# Reading a two-helix interface on the phage protein Gp77

## The target and its site

Gp77 is a phage protein listed under Bifidobacterium magnum, and the sequence used here may be only one domain of it. The binder is a minibinder, a single small chain of 83 residues. Everything said here about structure and binding comes from computational prediction; nothing has been measured in a laboratory.

Target sequence: MSTRDIIAERDNGCCVRCGKYCIGQTASIHHRKRRSQANKRERDQPQNLVLLCGTGTTGCHGWAHANVADAQTMGYLLHSWEDPAARPVYTKDGWKQPLEDGTYKTIN

Starting binder sequence: QSKPVATLNITLDKSFTFSKLAELSRKIVKNKEISSKTKARVLNKLYSEMVKSEGDTINIILDFDSQKEKEVVRRIIEKIKSQ

Folding the sequences together gives this model.
């Protein structure tokens, strides 16, 4: 099962932030920690990836690029020193920690 | 490796939510009196401990290379805890 397939299944084909159904639509598998800053182990782990609607300038993917401070607070963008495996993201359903097995842990 | 100059022991209960931790993170990141090394050390420890916690309270030990940075971080944490 490819990384893309794991993320699509985990996220039910929906944007993690807004819930928009993305199958057959413009969407991105977004790296929370940049590929240039992530080590080999974490770069393409499910913990570092979220499905977002849109492109670099549209939808929730565009929102993350246009609102870096808020995206960092909500876990859609990570600082180079952060660990995707220990940093939750604020989803449409509240705080969730993506896990190595391709699921979420709900966080209060 | 080098030993820390100072430590801060904190106790967090269920009232210290992840939303409070996110606010704390924003304040620490923006603070110019805290080095990048200290920001990373403190925030990684806090997130790691809170993500894995399953109890009603957690005790966290934060290490610092500066008494001044310890005091800055302590004040920010106490302010968020009191909200």
């Amino acid at each position: 099962m490819s990384t893309r397939d794991i993320i699509a299944e985990r996220d039910n084909g929906c944007c993690v932030r807004c819930g928009k159904y993305c199958i057959g639509q413009t969407a991105s598998i977004h790296h929370r920690k940049r590929r240039s800053q992530a080590n080999k182990r974490e770069r393409d782990q499910p913990q570092n990836l979220v499905l977002l609607c849109g492109t670099g300038t549209t939808g929730c993917h565009g929102w993350a690029h246009a609102n870096v401070a808020d995206a960092q607070t909500m876990g859609y963008l990570l600082h180079s020193w952060e660990d995707p495996a220990a940093r939750p993201v604020y989803t449409k359903d509240g705080w969730k920690q993506p896990l190595e097995d391709g699921t979420y842990k709900t966080i209060n | 490796q080098s030993k820390p100059v100072a430590t801060l022991n904190i106790t967090l209960d269920k009232s210290f939510t992840f939303s409070k931790l996110a606010e704390l993170s924003r304040k620490i990141v923006k603070n110019k009196e805290i080095s990048s090394k200290t920001k990373a050390r403190v925030l990684n420890k806090l997130y790691s401990e809170m993500v894995k916690s399953e109890g009603d309270t957690i005790n966290i030990i934060l290490d610092f290379d500066s008494q001044k940075e310890k005091e800055v971080v302590r004040r920010i944490i106490e302010k968020i805890k009191s909200q």

The site on the target is built mostly from loops. Two tryptophans, W81 and W95, offer broad aromatic surfaces. Between and around them lie H79, the A86/R87/P88 stretch, and a strand and loop region that includes Q97, K105 and I107. Charge is present too: D70, E82 and D83 are acidic, while R87 and K105 are basic.

The binder meets this surface with two helices. In helix 1, F18 packs against P88, W95 and I107, S19 hydrogen-bonds to W95, and A22 also rests on W95. Further along, R26 forms a salt bridge (a pairing of opposite charges) with D70 and a hydrogen bond to T73, and V29 packs on H79. In helix 2, A40, L43 and N44 cover W81, and the N44 side chain hydrogen-bonds to the W81 backbone. Y47 packs on R87 and P88 and hydrogen-bonds to R87. V51 packs on A86 and P88, while its own backbone hydrogen-bonds to K105.

Each variant below is built on the current lead, the best design so far, and is compared with it.

## Helix 2 beside R87 and P88

The first variant carries N44W/Y47R, both in helix 2. It is predicted to bind worse, so the starting design remains the current lead. N44 had been holding the W81 backbone, and Y47 had been covering R87 and P88. The model does not place either new side chain reliably, so no replacement contacts can be read. One plausible factor is that R47 brings a positive charge towards the target's own R87, but the two substitutions are not separated.

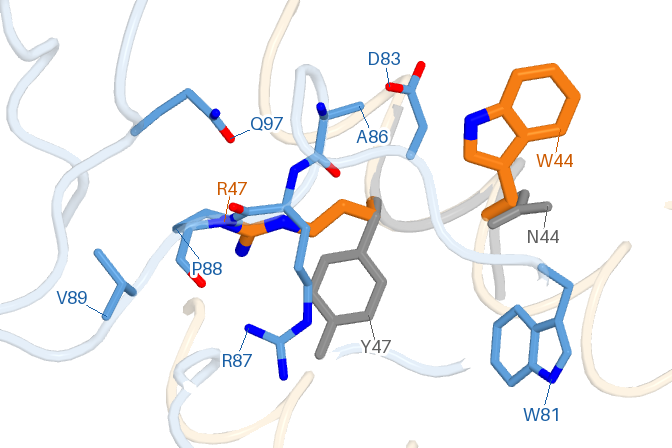
Close-up of N44W/Y47R laid onto the earlier design's pose, with the old side chains gray, the new ones orange and target residues such as W81, R87 and P88 blue. These views use one predicted model apiece and draw its polar contacts as dashes; some don't hold up in repeat predictions, and the text doesn't count them.

The next variant combines R26K in helix 1 with Y47D in helix 2. The result is a predicted loss, and the current lead stands. R26 had been paired with D70 and T73 on the target, and Y47 had been resting on R87 and P88. Neither replacement has a dependable position. D47 could in principle attract R87, but it has no aromatic ring to cover P88, which may matter more. K26 keeps the positive charge, and its share of the loss is unknown.

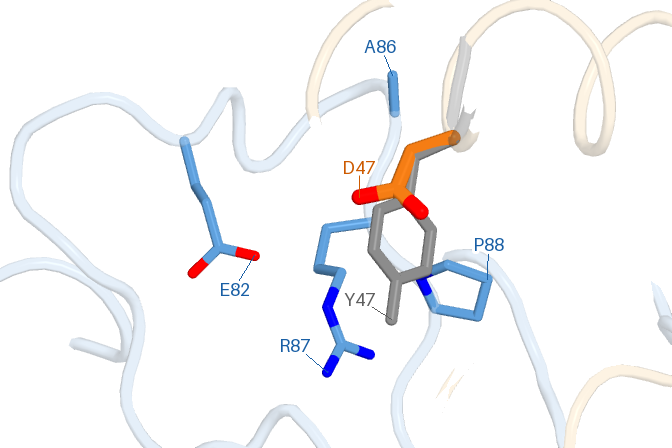
Close-up of Y47D laid onto the earlier design's pose, with the target's E82, A86, R87 and P88.

A triple variant follows: S19Q/R26I/V51A. It too is predicted to bind worse and is set aside. The substitutions touch three separate contacts: the S19 hydrogen bond to W95, the R26 pairing with D70, and the V51 packing on A86 and P88. The new interface is not predicted with confidence, so the fate of each contact is unclear. Uncharged I26 cannot form a salt bridge with D70, and A51 offers less surface for packing; either could contribute.

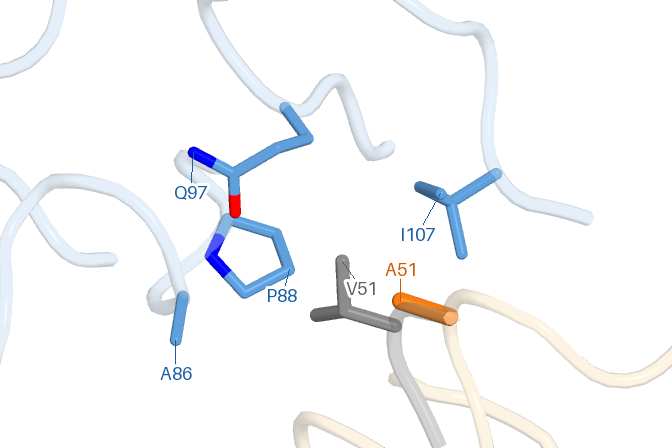
Close-up of V51A beside the target's A86, P88, Q97 and I107.

Y47E is a single substitution, so its outcome belongs to position 47 alone. The variant is predicted to bind worse, and the current lead does not change. Tyrosine had combined packing on R87 and P88 with a hydrogen bond to R87. Glutamate carries a charge opposite to that of R87, yet the model finds no reliable placement for it. The likely inference is that an opposite charge does not make up for the missing aromatic surface.

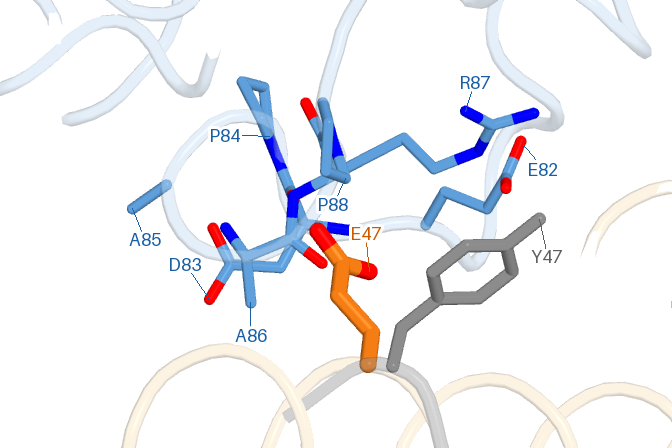
Close-up of Y47E laid onto the earlier design's pose, with target residues from E82 to P88.

## The W81 edge and the strand near K105

S36K sits in helix 2, at a position with no steady target contact in the current lead. The variant is predicted to bind better and becomes the current lead. K36 comes only lightly against W81, so the visible change is small. As an inference, the long, positively charged lysine side chain suits the face of an aromatic ring in a way that short serine cannot.

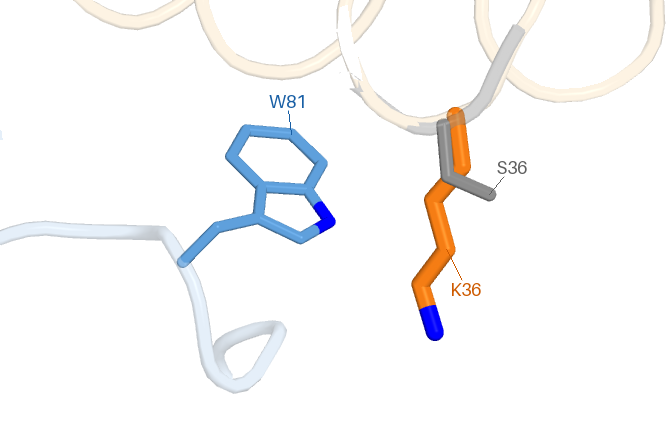
Close-up of S36K next to the target's W81.

V51I/I76L pairs a substitution at the interface with one in helix 3, away from the target. The pair brings a predicted gain, and both substitutions are carried forward. V51 had been packing on P88 and Q97; I51 packs on A86 and P88, and the backbone hydrogen bond to K105 persists. Residue 76 has no steady target contact before or after, while K36 now packs more firmly on W81. The slightly larger greasy side chain at 51 may help, but I76L could also contribute through the binder's own fold.

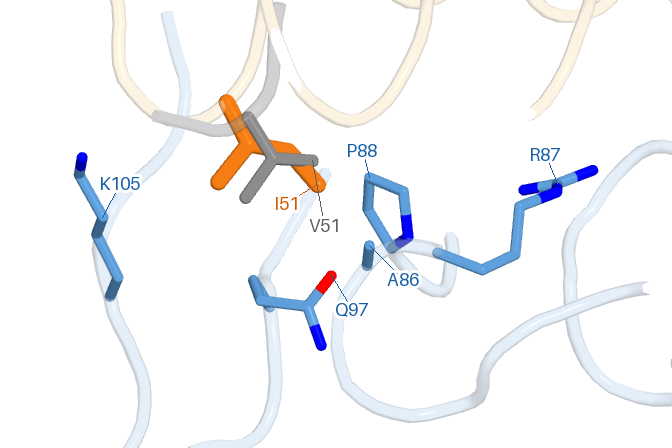
Close-up of V51I with the target's A86, R87, P88, Q97 and K105.

## The inner face of helix 1 and position 51

S25N/R26T changes two neighbours in helix 1. This variant is predicted to bind much worse, and the current lead is kept. Before the change, S25 only grazes R87, while R26 packs on A69 and forms a salt bridge with D70. Afterwards, neither residue is placed with confidence. Threonine has no charge with which to pair with D70, which is a reasonable partial explanation, although S25N is not tested separately.

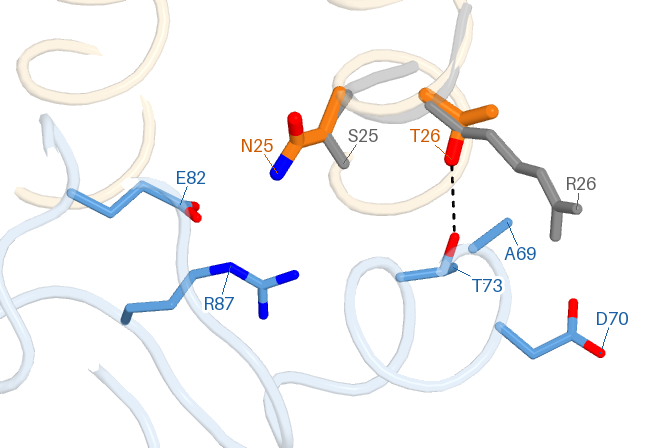
Close-up of S25N/R26T with the target's A69, D70, T73, E82 and R87.

I51F stands alone, replacing a branched aliphatic side chain with an aromatic one. A large predicted loss follows, and I51 stays. Isoleucine packs on A86 and P88 while its backbone bonds to K105; with phenylalanine, the model no longer gives a trustworthy interface at this position. The ring is probably too bulky for the space isoleucine fills, even though both side chains are greasy.

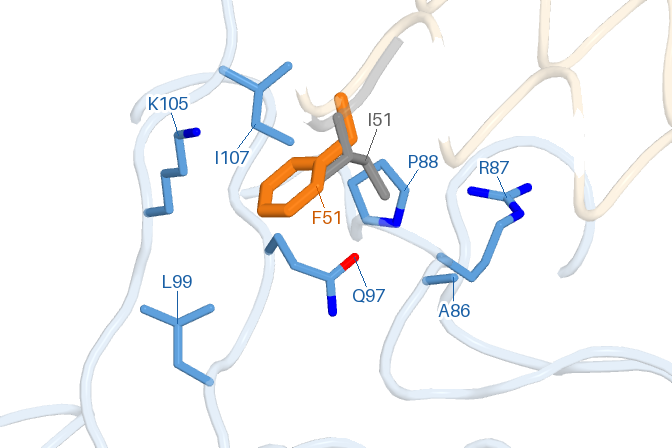
Close-up of I51F among the target's A86, P88, Q97, K105 and I107.

A22E, in helix 1, replaces a small side chain that lies on W95. On its own, this substitution makes the predicted binding much worse, and A22 is retained. The model gives no firm position for E22. The inference is simple: glutamate is larger and charged, and it is a poor substitute for a small nonpolar residue packed against a tryptophan.

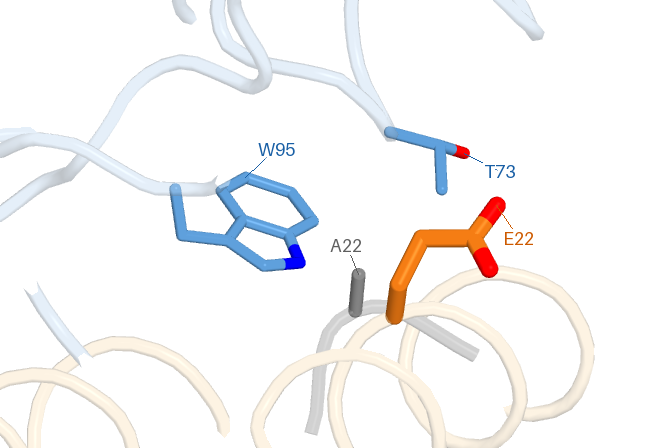
Close-up of A22E near the target's T73 and W95.

V29I/I51K alters one residue in each helix. The pair is predicted to bind far worse than the current lead, which therefore remains. V29 had been packing on H79 and W81, and I51 on A86 and P88. Neither new side chain settles into a credible position. K51 would put a positive charge in the neighbourhood of the target's K105, a likely source of repulsion, but V29I may also play a part.

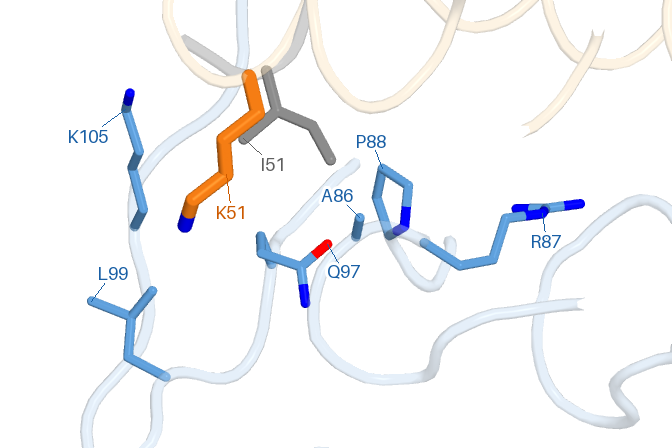
Close-up of I51K laid onto the earlier design's pose, with the target's A86, P88, Q97 and K105 among the residues drawn.

## Position 40 over W81

A40L tests size alone at a helix 2 position that packs on W81. The outcome is a large predicted loss, and alanine stays in the current lead. Leucine is just as nonpolar, so polarity is not the issue. More probably, the added bulk pushes against the tryptophan, though the model offers no reliable pose that would show this.

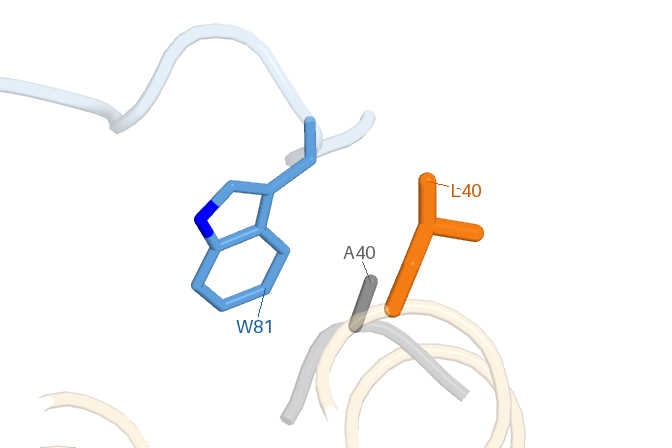
Close-up of A40L against the target's W81.

K39M/I51T joins a residue at the edge of W81 with the one near K105. It is predicted to bind much worse and is not carried forward. K39 and M39 both make only slight contact with W81, so little changes there. At 51 the shift is visible: T51 keeps the backbone hydrogen bond to K105 but packs on Q97 instead of A86 and P88. Threonine is more polar than isoleucine, which may suit that nonpolar patch less well, though K39M cannot be ruled out.

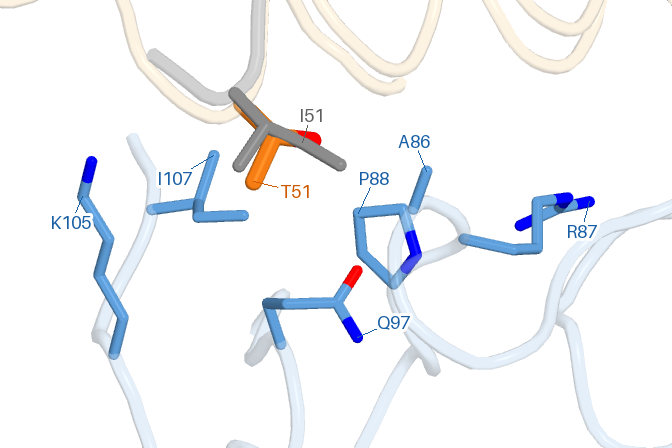
Close-up of I51T with the target's A86, P88, Q97, K105 and I107.

A40V makes a smaller increase in size at position 40. It still gives a predicted loss, and A40 remains. V40 itself continues to pack on W81, but the surroundings suffer: V29 no longer packs on H79, K36 comes away from W81, and N44 loses its hydrogen bond to the W81 backbone. Even modest extra bulk here seems to disturb the neighbouring contacts.

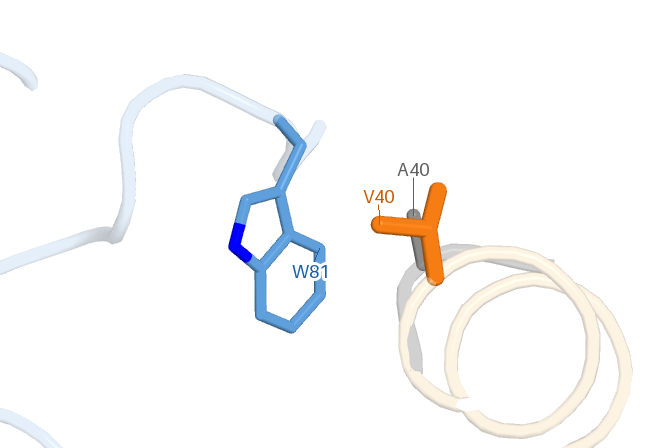
Close-up of A40V against the target's W81.

F18D/A40Y/I51V spreads three substitutions over both helices. The variant is predicted to bind much worse, leaving the current lead in place. F18 had been packing on P88, W95 and I107, A40 on W81, and I51 on A86 and P88. None of the three new residues is confidently placed. A charged D18 is a doubtful partner for that largely nonpolar surface, but the loss cannot be divided among the three.

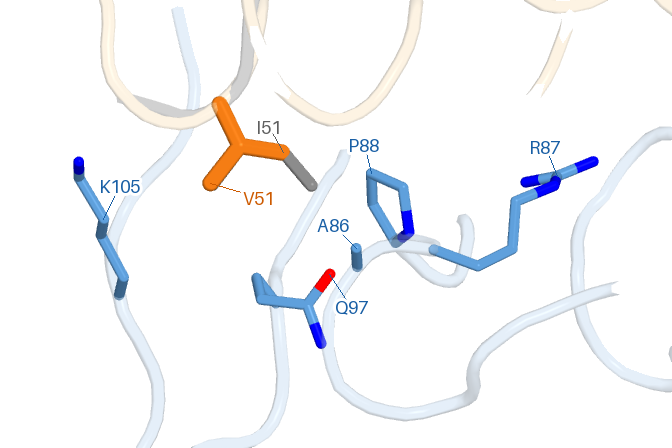
Close-up of I51V laid onto the earlier design's pose, with the target's A86, P88, Q97 and K105.

## Loops away from the site, and the W95 corner

K3I/E33L lies in two binder loops that do not steadily touch the target. The variant is predicted to bind better, and both substitutions enter the current lead. Neither residue gains a steady target contact, so the interface does not explain the improvement. An effect on the binder's own folding is possible, but nothing here demonstrates it.

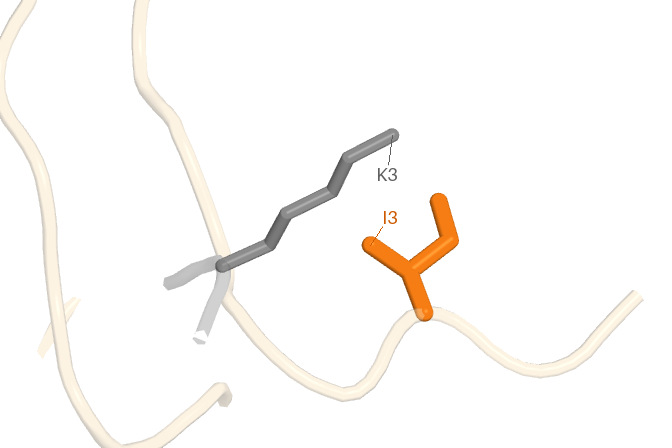
Close-up of K3I, with the old binder laid onto the new pose and no target residue close enough to be drawn.

F18A/S19D/V29A changes three helix 1 residues at once. Together they give a predicted gain, and this variant becomes the current lead. A18 gives up packing on P88 but still touches W95 and I107, and its backbone hydrogen-bonds to the N108 backbone. D19 keeps the hydrogen bond to W95, and A29 still packs on H79 and W81. Elsewhere, K39 packs on W81, Y47 reaches A86 and M50 meets I107, while N44 loses its hydrogen bond and I51 its packing on P88. Smaller side chains at 18 and 29 may let the helices settle closer, but no single substitution can claim the gain.

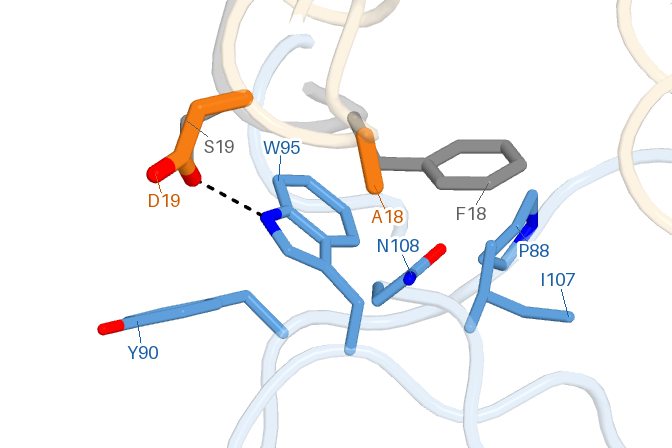
Close-up of F18A/S19D with the target's P88, Y90, W95, I107 and N108.

A29S/A40G/Y47F trims or adjusts three contact residues. Predicted binding is about the same, so the current lead is kept. S29 retains its packing and adds a hydrogen bond to W81. Against that, G40 makes only marginal contact with W81, and L43 stops packing there. F47 still covers A86, R87 and P88 but lacks tyrosine's hydrogen bond to R87. These small gains and losses may offset one another.

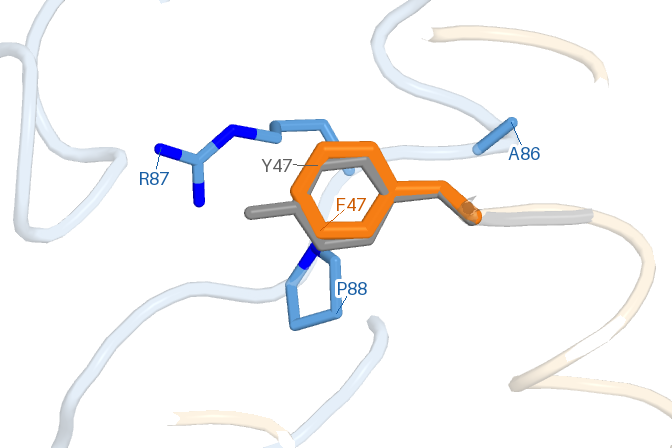
Close-up of Y47F with the target's A86, R87 and P88.

## The final design

The best design overall is the one that introduced F18A/S19D/V29A, which also carries S36K, V51I/I76L and K3I/E33L from earlier steps. It is predicted to bind far better than the starting design, and its modelled interface is confident.

Final binder sequence: QSIPVATLNITLDKSFTADKLAELSRKIAKNKLISKKTKARVLNKLYSEMIKSEGDTINIILDFDSQKEKEVVRRLIEKIKSQ

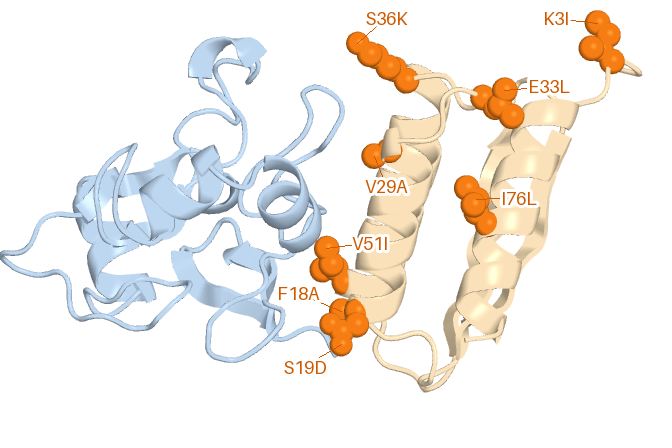
The whole final complex, with the target pale blue, the binder pale orange and the side chains that differ from the start shown as orange spheres.

## What this target wants from a binder

The predictions favor two helices that surround the target's tryptophans with closely fitted, mostly small or nonpolar side chains.

Over W81, they favor alanine at 40: leucine and valine each lose on their own, and glycine weakens the contact without changing the overall result in its combination. L43 adds nonpolar cover, and lysines at 36 and 39 lie along the same tryptophan. Of these, only S36K is supported by a substitution tested alone.

At W95, position 22 should stay small and uncharged. Position 19 works with a residue that hydrogen-bonds to W95, as both serine and aspartate do. Alanine at 18 and 29 belongs to a successful combination, so its individual value remains uncertain.

Near R87 and P88, position 47 calls for an aromatic side chain. Glutamate fails there alone, arginine and aspartate appear only in losing pairs, and phenylalanine holds level within a triple. Position 51, beside A86 and K105, is best served by isoleucine. Phenylalanine is clearly unfavorable, while alanine, lysine, threonine and valine all occur in losing combinations that leave their separate effects open.

Position 26 calls for caution. Every variant replacing its arginine loses, always alongside another substitution, yet the final interface shows no steady R26 contact. Finally, the gain from K3I/E33L is a reminder that residues away from the target can matter to a prediction even when the contacts do not say why.